# Nanobody design against Ribonuclease E inhibitor RraB from Sphingomonadaceae

Target: MVGAAVIDAVADVEIRWQSHVVTLFDENAEVLRGMRDRGVDLDVERTVDFSHIFPTERDAHNFIQACSKAGFAAVKTTVADMDDFDVTVSKAMTPSCVQISETEDLLGKLASRHNGRADGWGFWSN

Starting nanobody (both chains numbered sequentially): QVQLVETGGGLVQPGGSLRLSCTASGFAFNFIRLTWYRQAPGKQRELVAVIRSVSGRTNYTDSVRGRFTISRDNTKNMVYLQMNSLKPEDTAVYYCNVHGSESWGQGTQVTVSS

The two are predicted to dock like this:
């Protein structure tokens, strides 16, 4: 039987996770509202691209391998004129605020394990 | 297809200011990089300014640092370039781009002349 302290610790982690996702949710809700106002159909399944940046090519490579093990498609994109290494993770979804925000949070935390961070998301509207 | 539409260019005297705007039709972004480039006659397209989506961190080519400011509004899917203290050397066609896009808009002409 799990002790009360362990149960409390699990609840604390879940609450903090939910609070972080709520912050992303509020930000993404405004972006998605703007998209709908511009005529983007948000009720259609889309390939949503999630972008991440890393200080080294090795870090980006390790993130790509971690994504592959987790079942995500990740592709290093070309870095044109800056010293960053970019990795895009693509996932098919109906772009709801919940799905976008939870995916962004999950991938962002994975990126942070490899010295990277989330740097936005998007999809082609047509 | 994605269309990038740049506006706000024009003719201005040295020391003047312009504000460029960029919209992406058919595209919806909270995206990795939003970038301004410029191309002067007979020269290659060069980086001017970049803004990163999440951190809001900006960077500039040395010749415009302190005079130009890039900004964005994710709720309107807009990118701006505020250009102050313009010099004749800033004369070029200015383009915005979303990192990873293969397409370029027609650009907006900025001419700095007496």
């Amino acid at each position: 039987m799990v002790g009360a302290a362990v149960i409390d610790a699990v609840a604390d982690v879940e609450i903090r996770w939910q609070s972080h996702v709520v912050t992303l949710f509020d930000e993404n809700a405004e972006v998605l509202r703007g998209m709908r106002d511009r005529g983007v159909d948000l009720d259609v399944e889309r390939t949503v691209d999630f972008s991440h940046i890393f200080p080294t090519e090795r870090d980006a490579h390790n993130f790509i391998q971690a994504c592959s093990k987790a079942g995500f498609a990740a592709v290093k994109t070309t870095v044109a004129d800056m010293d960053d290494f970019d990795v895009t993770v693509s996932k098919a979804m109906t772009p709801s605020c919940v799905q976008i925000s939870e995916t962004e949070d999950l991938l962002g935390k994975l990126a942070s394990r490899h010295n990277g961070r989330a740097d936005g998301w998007g999809f082609w509207s047509n | 297809q994605v269309q990038l539409v740049e506006t706000g260019g024009g003719l201005v005297q040295p020391g003047g200011s312009l504000r460029l705007s960029c919209t992406a039709s058919g595209f919806a972004f909270n995206f990795i990089r939003l970038t301004w480039y410029r191309q002067a006659p007979g020269k290659q397209r060069e980086l001017v300014a970049v803004i990163r989506s999440v951190s809001g961190r900006t960077n500039y080519t040395d010749s415009v640092r302190g005079r130009f400011t890039i900004s964005r509004d994710n709720t309107k899917n807009m990118v701006y370039l505020q250009m102050n203290s313009l010099k004749p050397e800033d004369t070029a066609v200015y383009y915005c781009n979303v990192h990873g896009s293969e397409s370029w808009g027609q650009g907006t002409q900025v001419t700095v002349s007496s």

All structures and changes in binding were computational predictions, and none was confirmed by measurement.

## The CDR2 tip and the rim near target Trp124

The first trial made Val54→Arg in CDR2, where valine lay against target Ala118 and Asp119. No change in binding was predicted, so the starting design remained the reference. The arginine formed salt bridges with target Glu27 and Glu104 and a hydrogen bond to Asn28. The cost of stripping water from these charges may have offset the gain.

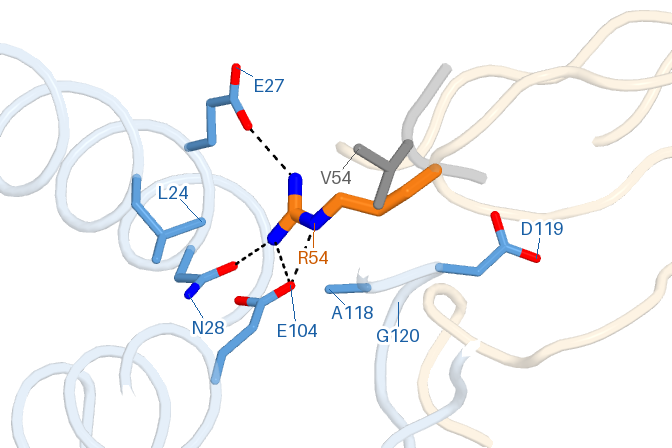
Val54→Arg near target Glu27, Asn28 and Glu104, with the old side chain gray, the new one orange and target residues blue. These views use one predicted model apiece and draw its polar contacts as dashes; the text follows the consensus of the predictions, so the two can differ.

Ser101→Asn replaced a CDR3 serine that had no steady contact. Modelled with the target, the variant seemed no different as a binder and was set aside. The asparagine only grazed target Trp124, and the pose shifted, trading some contacts for others.

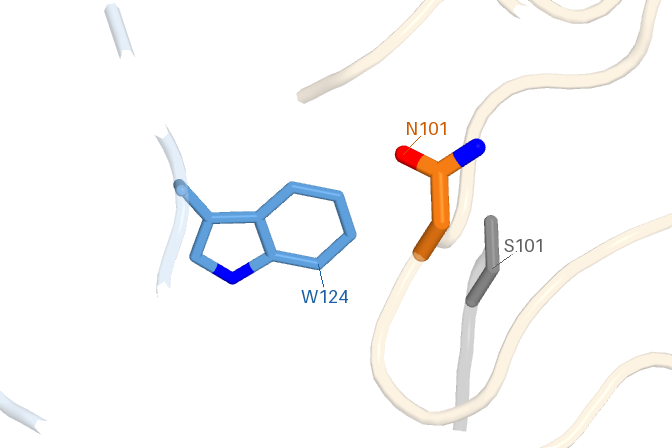
Ser101→Asn beside target Trp124.

Ser55→Asp + Ser101→Asn combined that substitution with one at a CDR2 serine that brushed target Asp119. The variant was predicted to keep the reference's affinity and was not retained. Asp55 sat near the like charge of target Asp119, and Asn101 found no lasting partner.

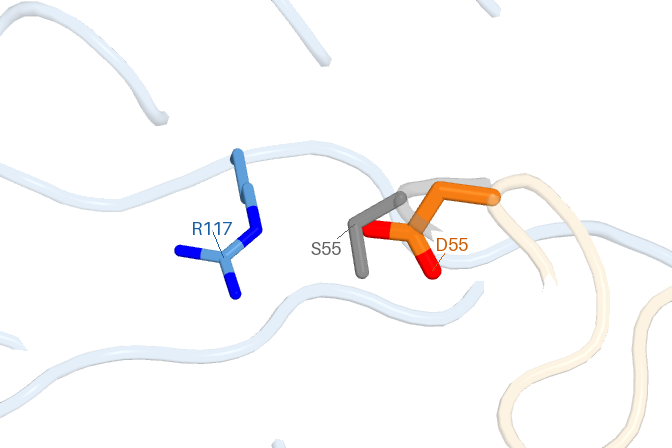
Ser55→Asp with target Arg117.

Gly26→His + Ser53→Asn altered a CDR1 glycine at the fringe of target Ser125 and a CDR2 serine in light contact with Asp119 and Gly120. The pair was computed to be binding-neutral and was dropped. Asn53 rested on target Gly120 and His26 skimmed Asn126, apparently too little to matter.

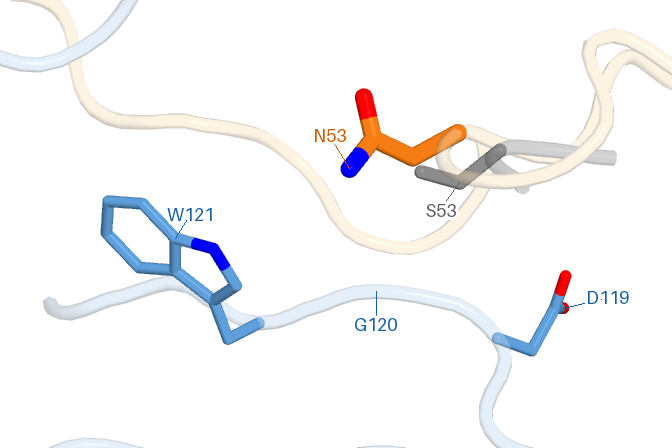
Ser53→Asn with target Asp119, Gly120 and Trp121.

Next came Arg52→Tyr + Val54→Arg + Ser55→Asp + Gly100→Asn. In CDR2, Arg52 had packed against target Ile53 and formed salt bridges with Asp84 and Asp119. Val54 and Ser55 bordered target Asp119, and Gly100 in CDR3 had no steady contact. The prediction was a better binder, which became the reference. Tyr52 kept the packing on target Ile53 and hydrogen-bonded to Asp81 and Asp84. Arg54 again reached target Glu27 and Glu104, Asp55 paired with Arg117, and Asn100 grazed Thr78 and Thr88. Tyrosine plausibly suited a site with both greasy and acidic groups, but no substitution could be credited individually.

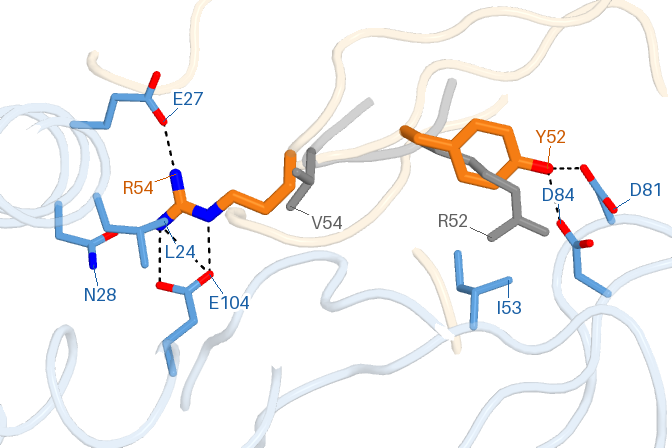
Arg52→Tyr + Val54→Arg with target Glu27, Ile53, Asp81, Asp84 and Glu104.

Arg54→Lys exchanged a side chain that bridged target Glu27 and Glu104, hydrogen-bonded to Asn28 and lay against Leu24 and Asp119. The modelled variant seemed to bind equally well, and arginine stayed. Lysine kept only the salt bridges, suggesting that arginine's additional contacts were worth little.

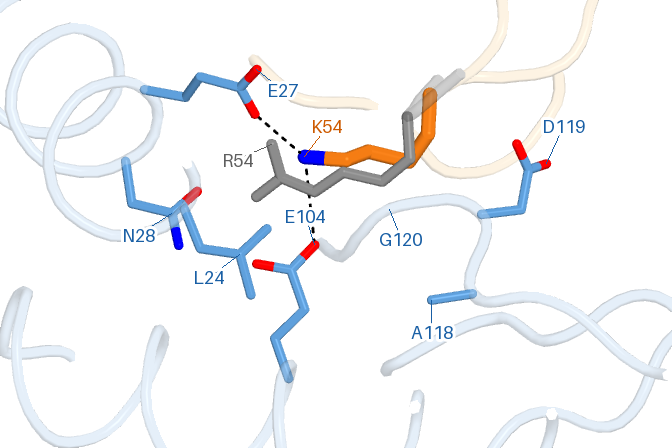
Arg54→Lys with target Glu27, Asn28 and Glu104.

Ser101→Asn was then applied to the current reference, whose serine still lacked a steady contact. The variant was predicted to gain affinity and was carried forward. Asn101 now packed against target Trp124, while binder Asn100 gained a hydrogen bond to target Asp49, and binder Arg33 one to target Ser51. Since this substitution had earlier been neutral, its benefit probably depended on the changes adopted in between.

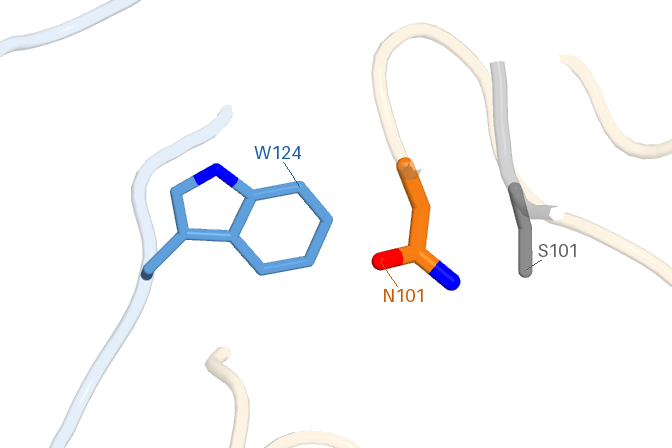
Ser101→Asn in the Tyr52 background, with target Trp124.

## The target's acidic patch from Asp81 to Asp86

Arg33→Thr removed a CDR1 side chain that formed a salt bridge with target Asp86, hydrogen-bonded to Ser51 and packed on Ala80. It was computed to disfavor binding strongly and was rejected. Threonine hydrogen-bonded to target Asp119 instead, and binder Tyr52 lost its bond to target Asp81. A short, neutral residue probably could neither fill this space nor balance its negative charge.

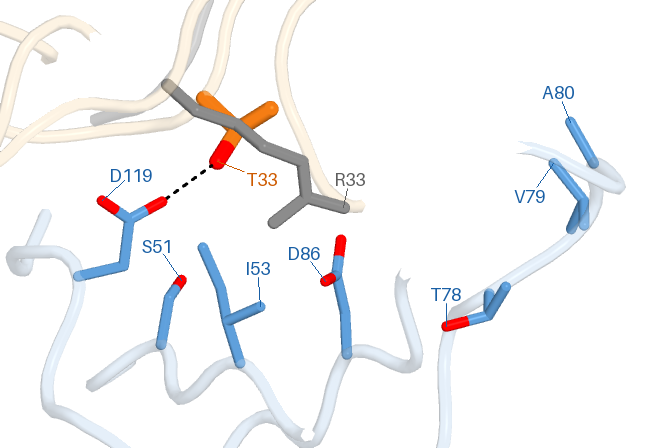
Arg33→Thr with target Ser51, Ala80, Asp86 and Asp119.

Asn59→His changed a CDR2 residue that hydrogen-bonded to target Asp81 and Asp83 and lay against Met82. The prediction was a worse binder, so asparagine stayed. Histidine retained only the Met82 contact, and binder Arg33 lost its packing on target Ala80 and Asp86. The ring likely could not reproduce the small amide's bonding geometry.

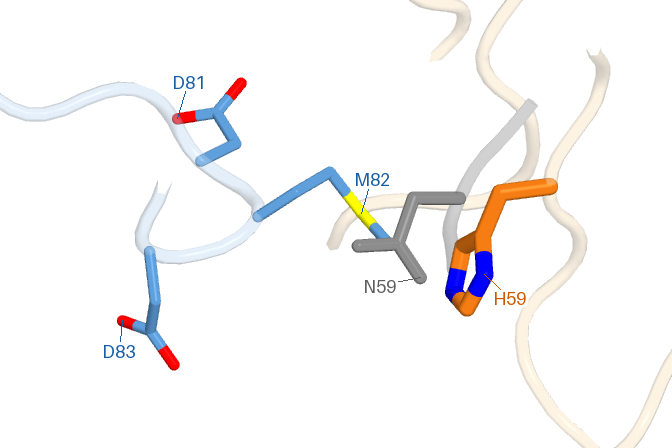
Asn59→His with target Asp81, Met82 and Asp83.

Asn30→Ile + Phe31→Lys + Arg33→Lys + Asp55→Asn mostly concerned CDR1. Asn30 had touched target Met35 and Trp121, and Phe31 had covered Glu27, Val31, Gly120 and Trp121, with a backbone bond to the last. Arg33 and Asp55 had paired with target Asp86 and Arg117, respectively. In the model this seemed a much weaker binder, and it was discarded. Lys33 formed salt bridges with target Asp81 and Asp86, but Ile30 and Asn55 had no steady contacts and Lys31 only brushed Gly122. Losing the hold around target Trp121 and Arg117 may have mattered, though the substitutions were not separated.

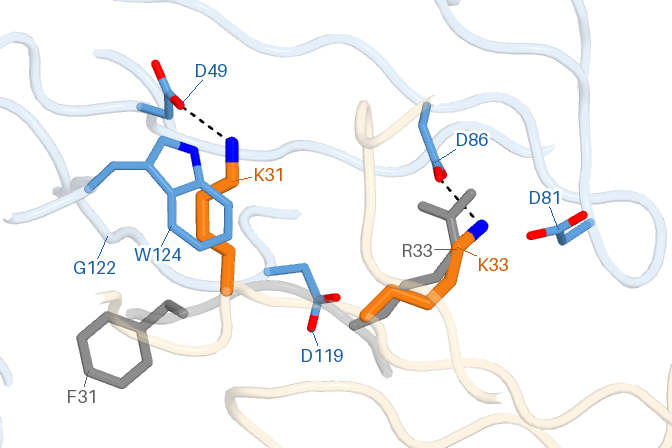
Phe31→Lys + Arg33→Lys with target Asp81, Asp86 and Gly122, the old binder overlaid on the new pose.

Phe29→Trp + Tyr52→Arg + His99→Ser + Asn101→Met spanned all the CDRs. Phe29 had a backbone-mediated bond to target Arg38, and Tyr52 contacted Ile53, Ala80, Asp81 and Asp119. His99 hydrogen-bonded to target Asp86 and Thr88, and Asn101 lay on Trp124. The variant was predicted to lose much affinity and was not kept. Arg52 regained its original salt bridges and Met101 still met target Trp124, but Trp29 and Ser99 made only glancing contacts. The missing bonds of Tyr52 and His99 were plausible causes, neither isolated here.

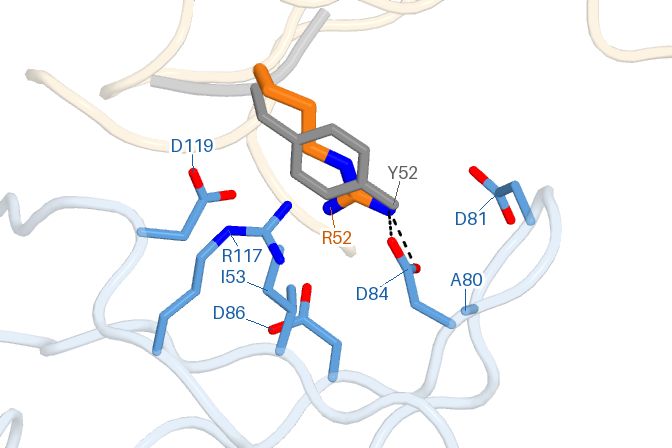
Tyr52→Arg with target Ile53, Asp81, Asp84 and Asp119.

## The target's strands around Asp49 and Asp119

Asn100→Ser shortened a CDR3 residue that hydrogen-bonded to target Asp49 and Lys76. It was computed to be binding-neutral, and the reference stood. Serine made no steady contact, and binder Arg33 lost its bond to target Ser51, so these hydrogen bonds appeared dispensable.

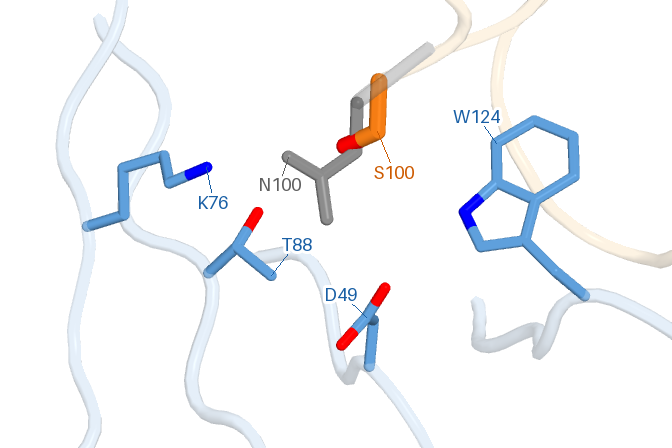
Asn100→Ser with target Asp49 and Lys76.

Tyr52→Pro took away the ring that packed on target Ile53, Ala80 and Asp119 and hydrogen-bonded to Asp81. The prediction was a far worse binder, and tyrosine stayed. Proline hardly reached target Asp119, and binder Arg33 and Arg54 lost some packing too. It probably left a gap and may also have distorted CDR2.

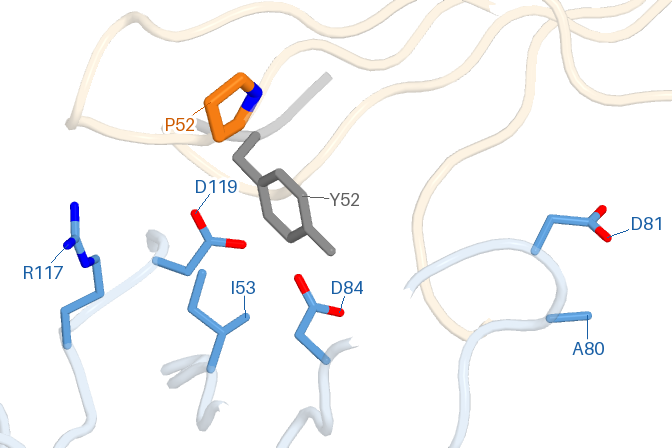
Tyr52→Pro with target Ile53, Ala80, Asp81 and Asp119.

Ser53→Gly removed a CDR2 hydroxyl from a hydrogen-bond network with target Asp119 and Gly120. The modelled variant seemed a stronger binder and became the reference. Glycine kept a backbone bond to target Asp119, and CDR1 rearranged. Binder Gly26, Phe27 and Asn30 gained contacts with target Ser125, Gly122 and Asn28, respectively, while binder Phe31 lost much of its hold. Glycine's small size and flexibility may have let the loops settle better.

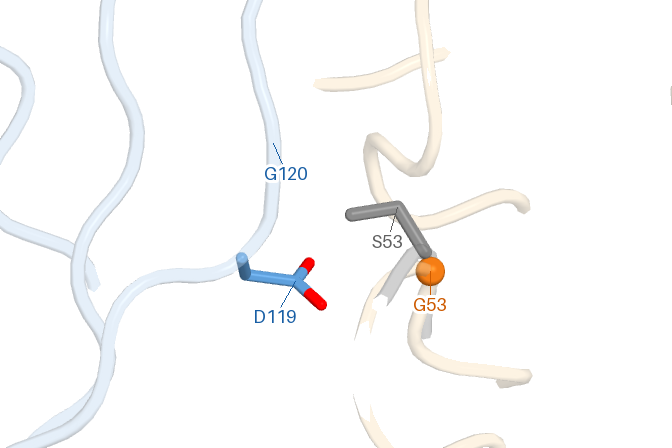
Ser53→Gly with target Asp119 and Gly120.

## CDR1 and the flank of CDR2

Phe31→Arg + Arg57→Ser replaced a CDR1 ring that now only skimmed target Glu27, Asp119 and Gly120, and a CDR2 arginine lying against the like charge of target Arg117. The variant was predicted to gain affinity and was adopted. Arg31 formed a salt bridge with target Glu27 and Ser57 scarcely touched Arg117, while binder Arg54 lost its bridge to target Glu104. Better charge matching at either site could have explained the gain. Lysine at 31 had fared differently, but among other substitutions and while Phe31 was still well packed.

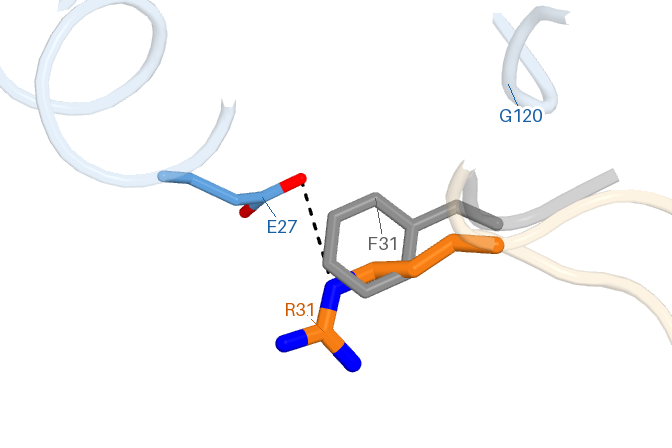
Phe31→Arg with target Glu27 and Gly120.

Phe29→Tyr + Asn59→Tyr changed a CDR1 ring loosely touching target Val31, Met35, Trp121 and Gly122, and the asparagine bonded to target Asp81 and Asp83. The pair was computed to disfavor binding strongly and was rejected. Tyr29 remained peripheral, while Tyr59 kept only the contact with target Met82. Binder Leu47 and Val50 also came away from target Asp81. The resemblance to Asn59→His pointed to position 59, although Tyr29 was not tested alone.

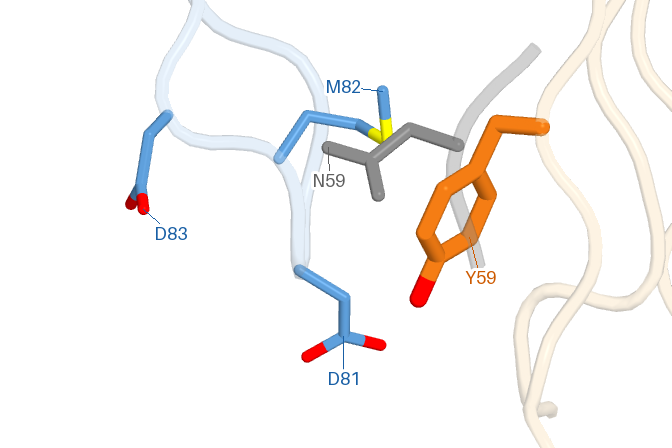
Asn59→Tyr with target Asp81, Met82 and Asp83.

## What the predictions favored

The best design carried Phe31→Arg + Arg52→Tyr + Ser53→Gly + Val54→Arg + Ser55→Asp + Arg57→Ser + Gly100→Asn + Ser101→Asn. It was predicted to bind far better than the start, with a confidently modelled interface.

Final nanobody: QVQLVETGGGLVQPGGSLRLSCTASGFAFNRIRLTWYRQAPGKQRELVAVIYGRDGSTNYTDSVRGRFTISRDNTKNMVYLQMNSLKPEDTAVYYCNVHNNESWGQGTQVTVSS

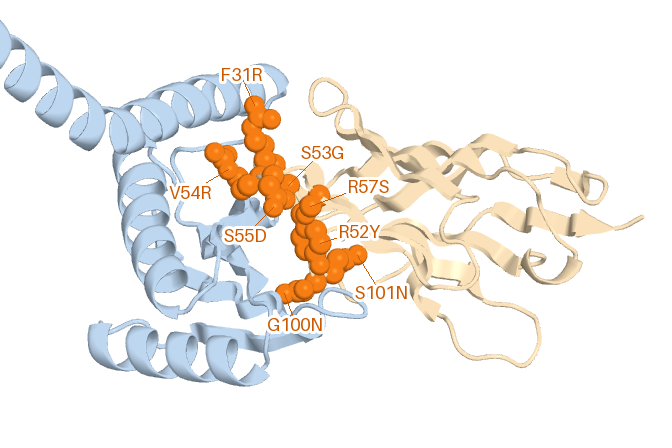
The final complex, with the target pale blue, the binder pale orange and side chains differing from the start as orange spheres.

The predictions most clearly favored binder residues fitted to the target's acidic patch: a long, positive Arg33 at Asp86, an aromatic hydrogen-bond donor in Tyr52 between Ile53 and Asp81, and a compact amide in Asn59 at Asp81 and Asp83. Glycine was preferred at binder position 53. Asn101 helped in only one background and had no steady contact in the final model, where CDR1 ran along target Trp121 to Ser125 through packing and backbone bonds.

Charge matching had support only from combined substitutions: positive binder residues at 31 and 54 facing target Glu27, and an acidic 55 with a neutral 57 near target Arg117. Lysine at 54 and serine at 100 were tolerated. The changes to avoid were threonine at 33, proline at 52 and rings at 59, along with stripping contacts from several loops at once.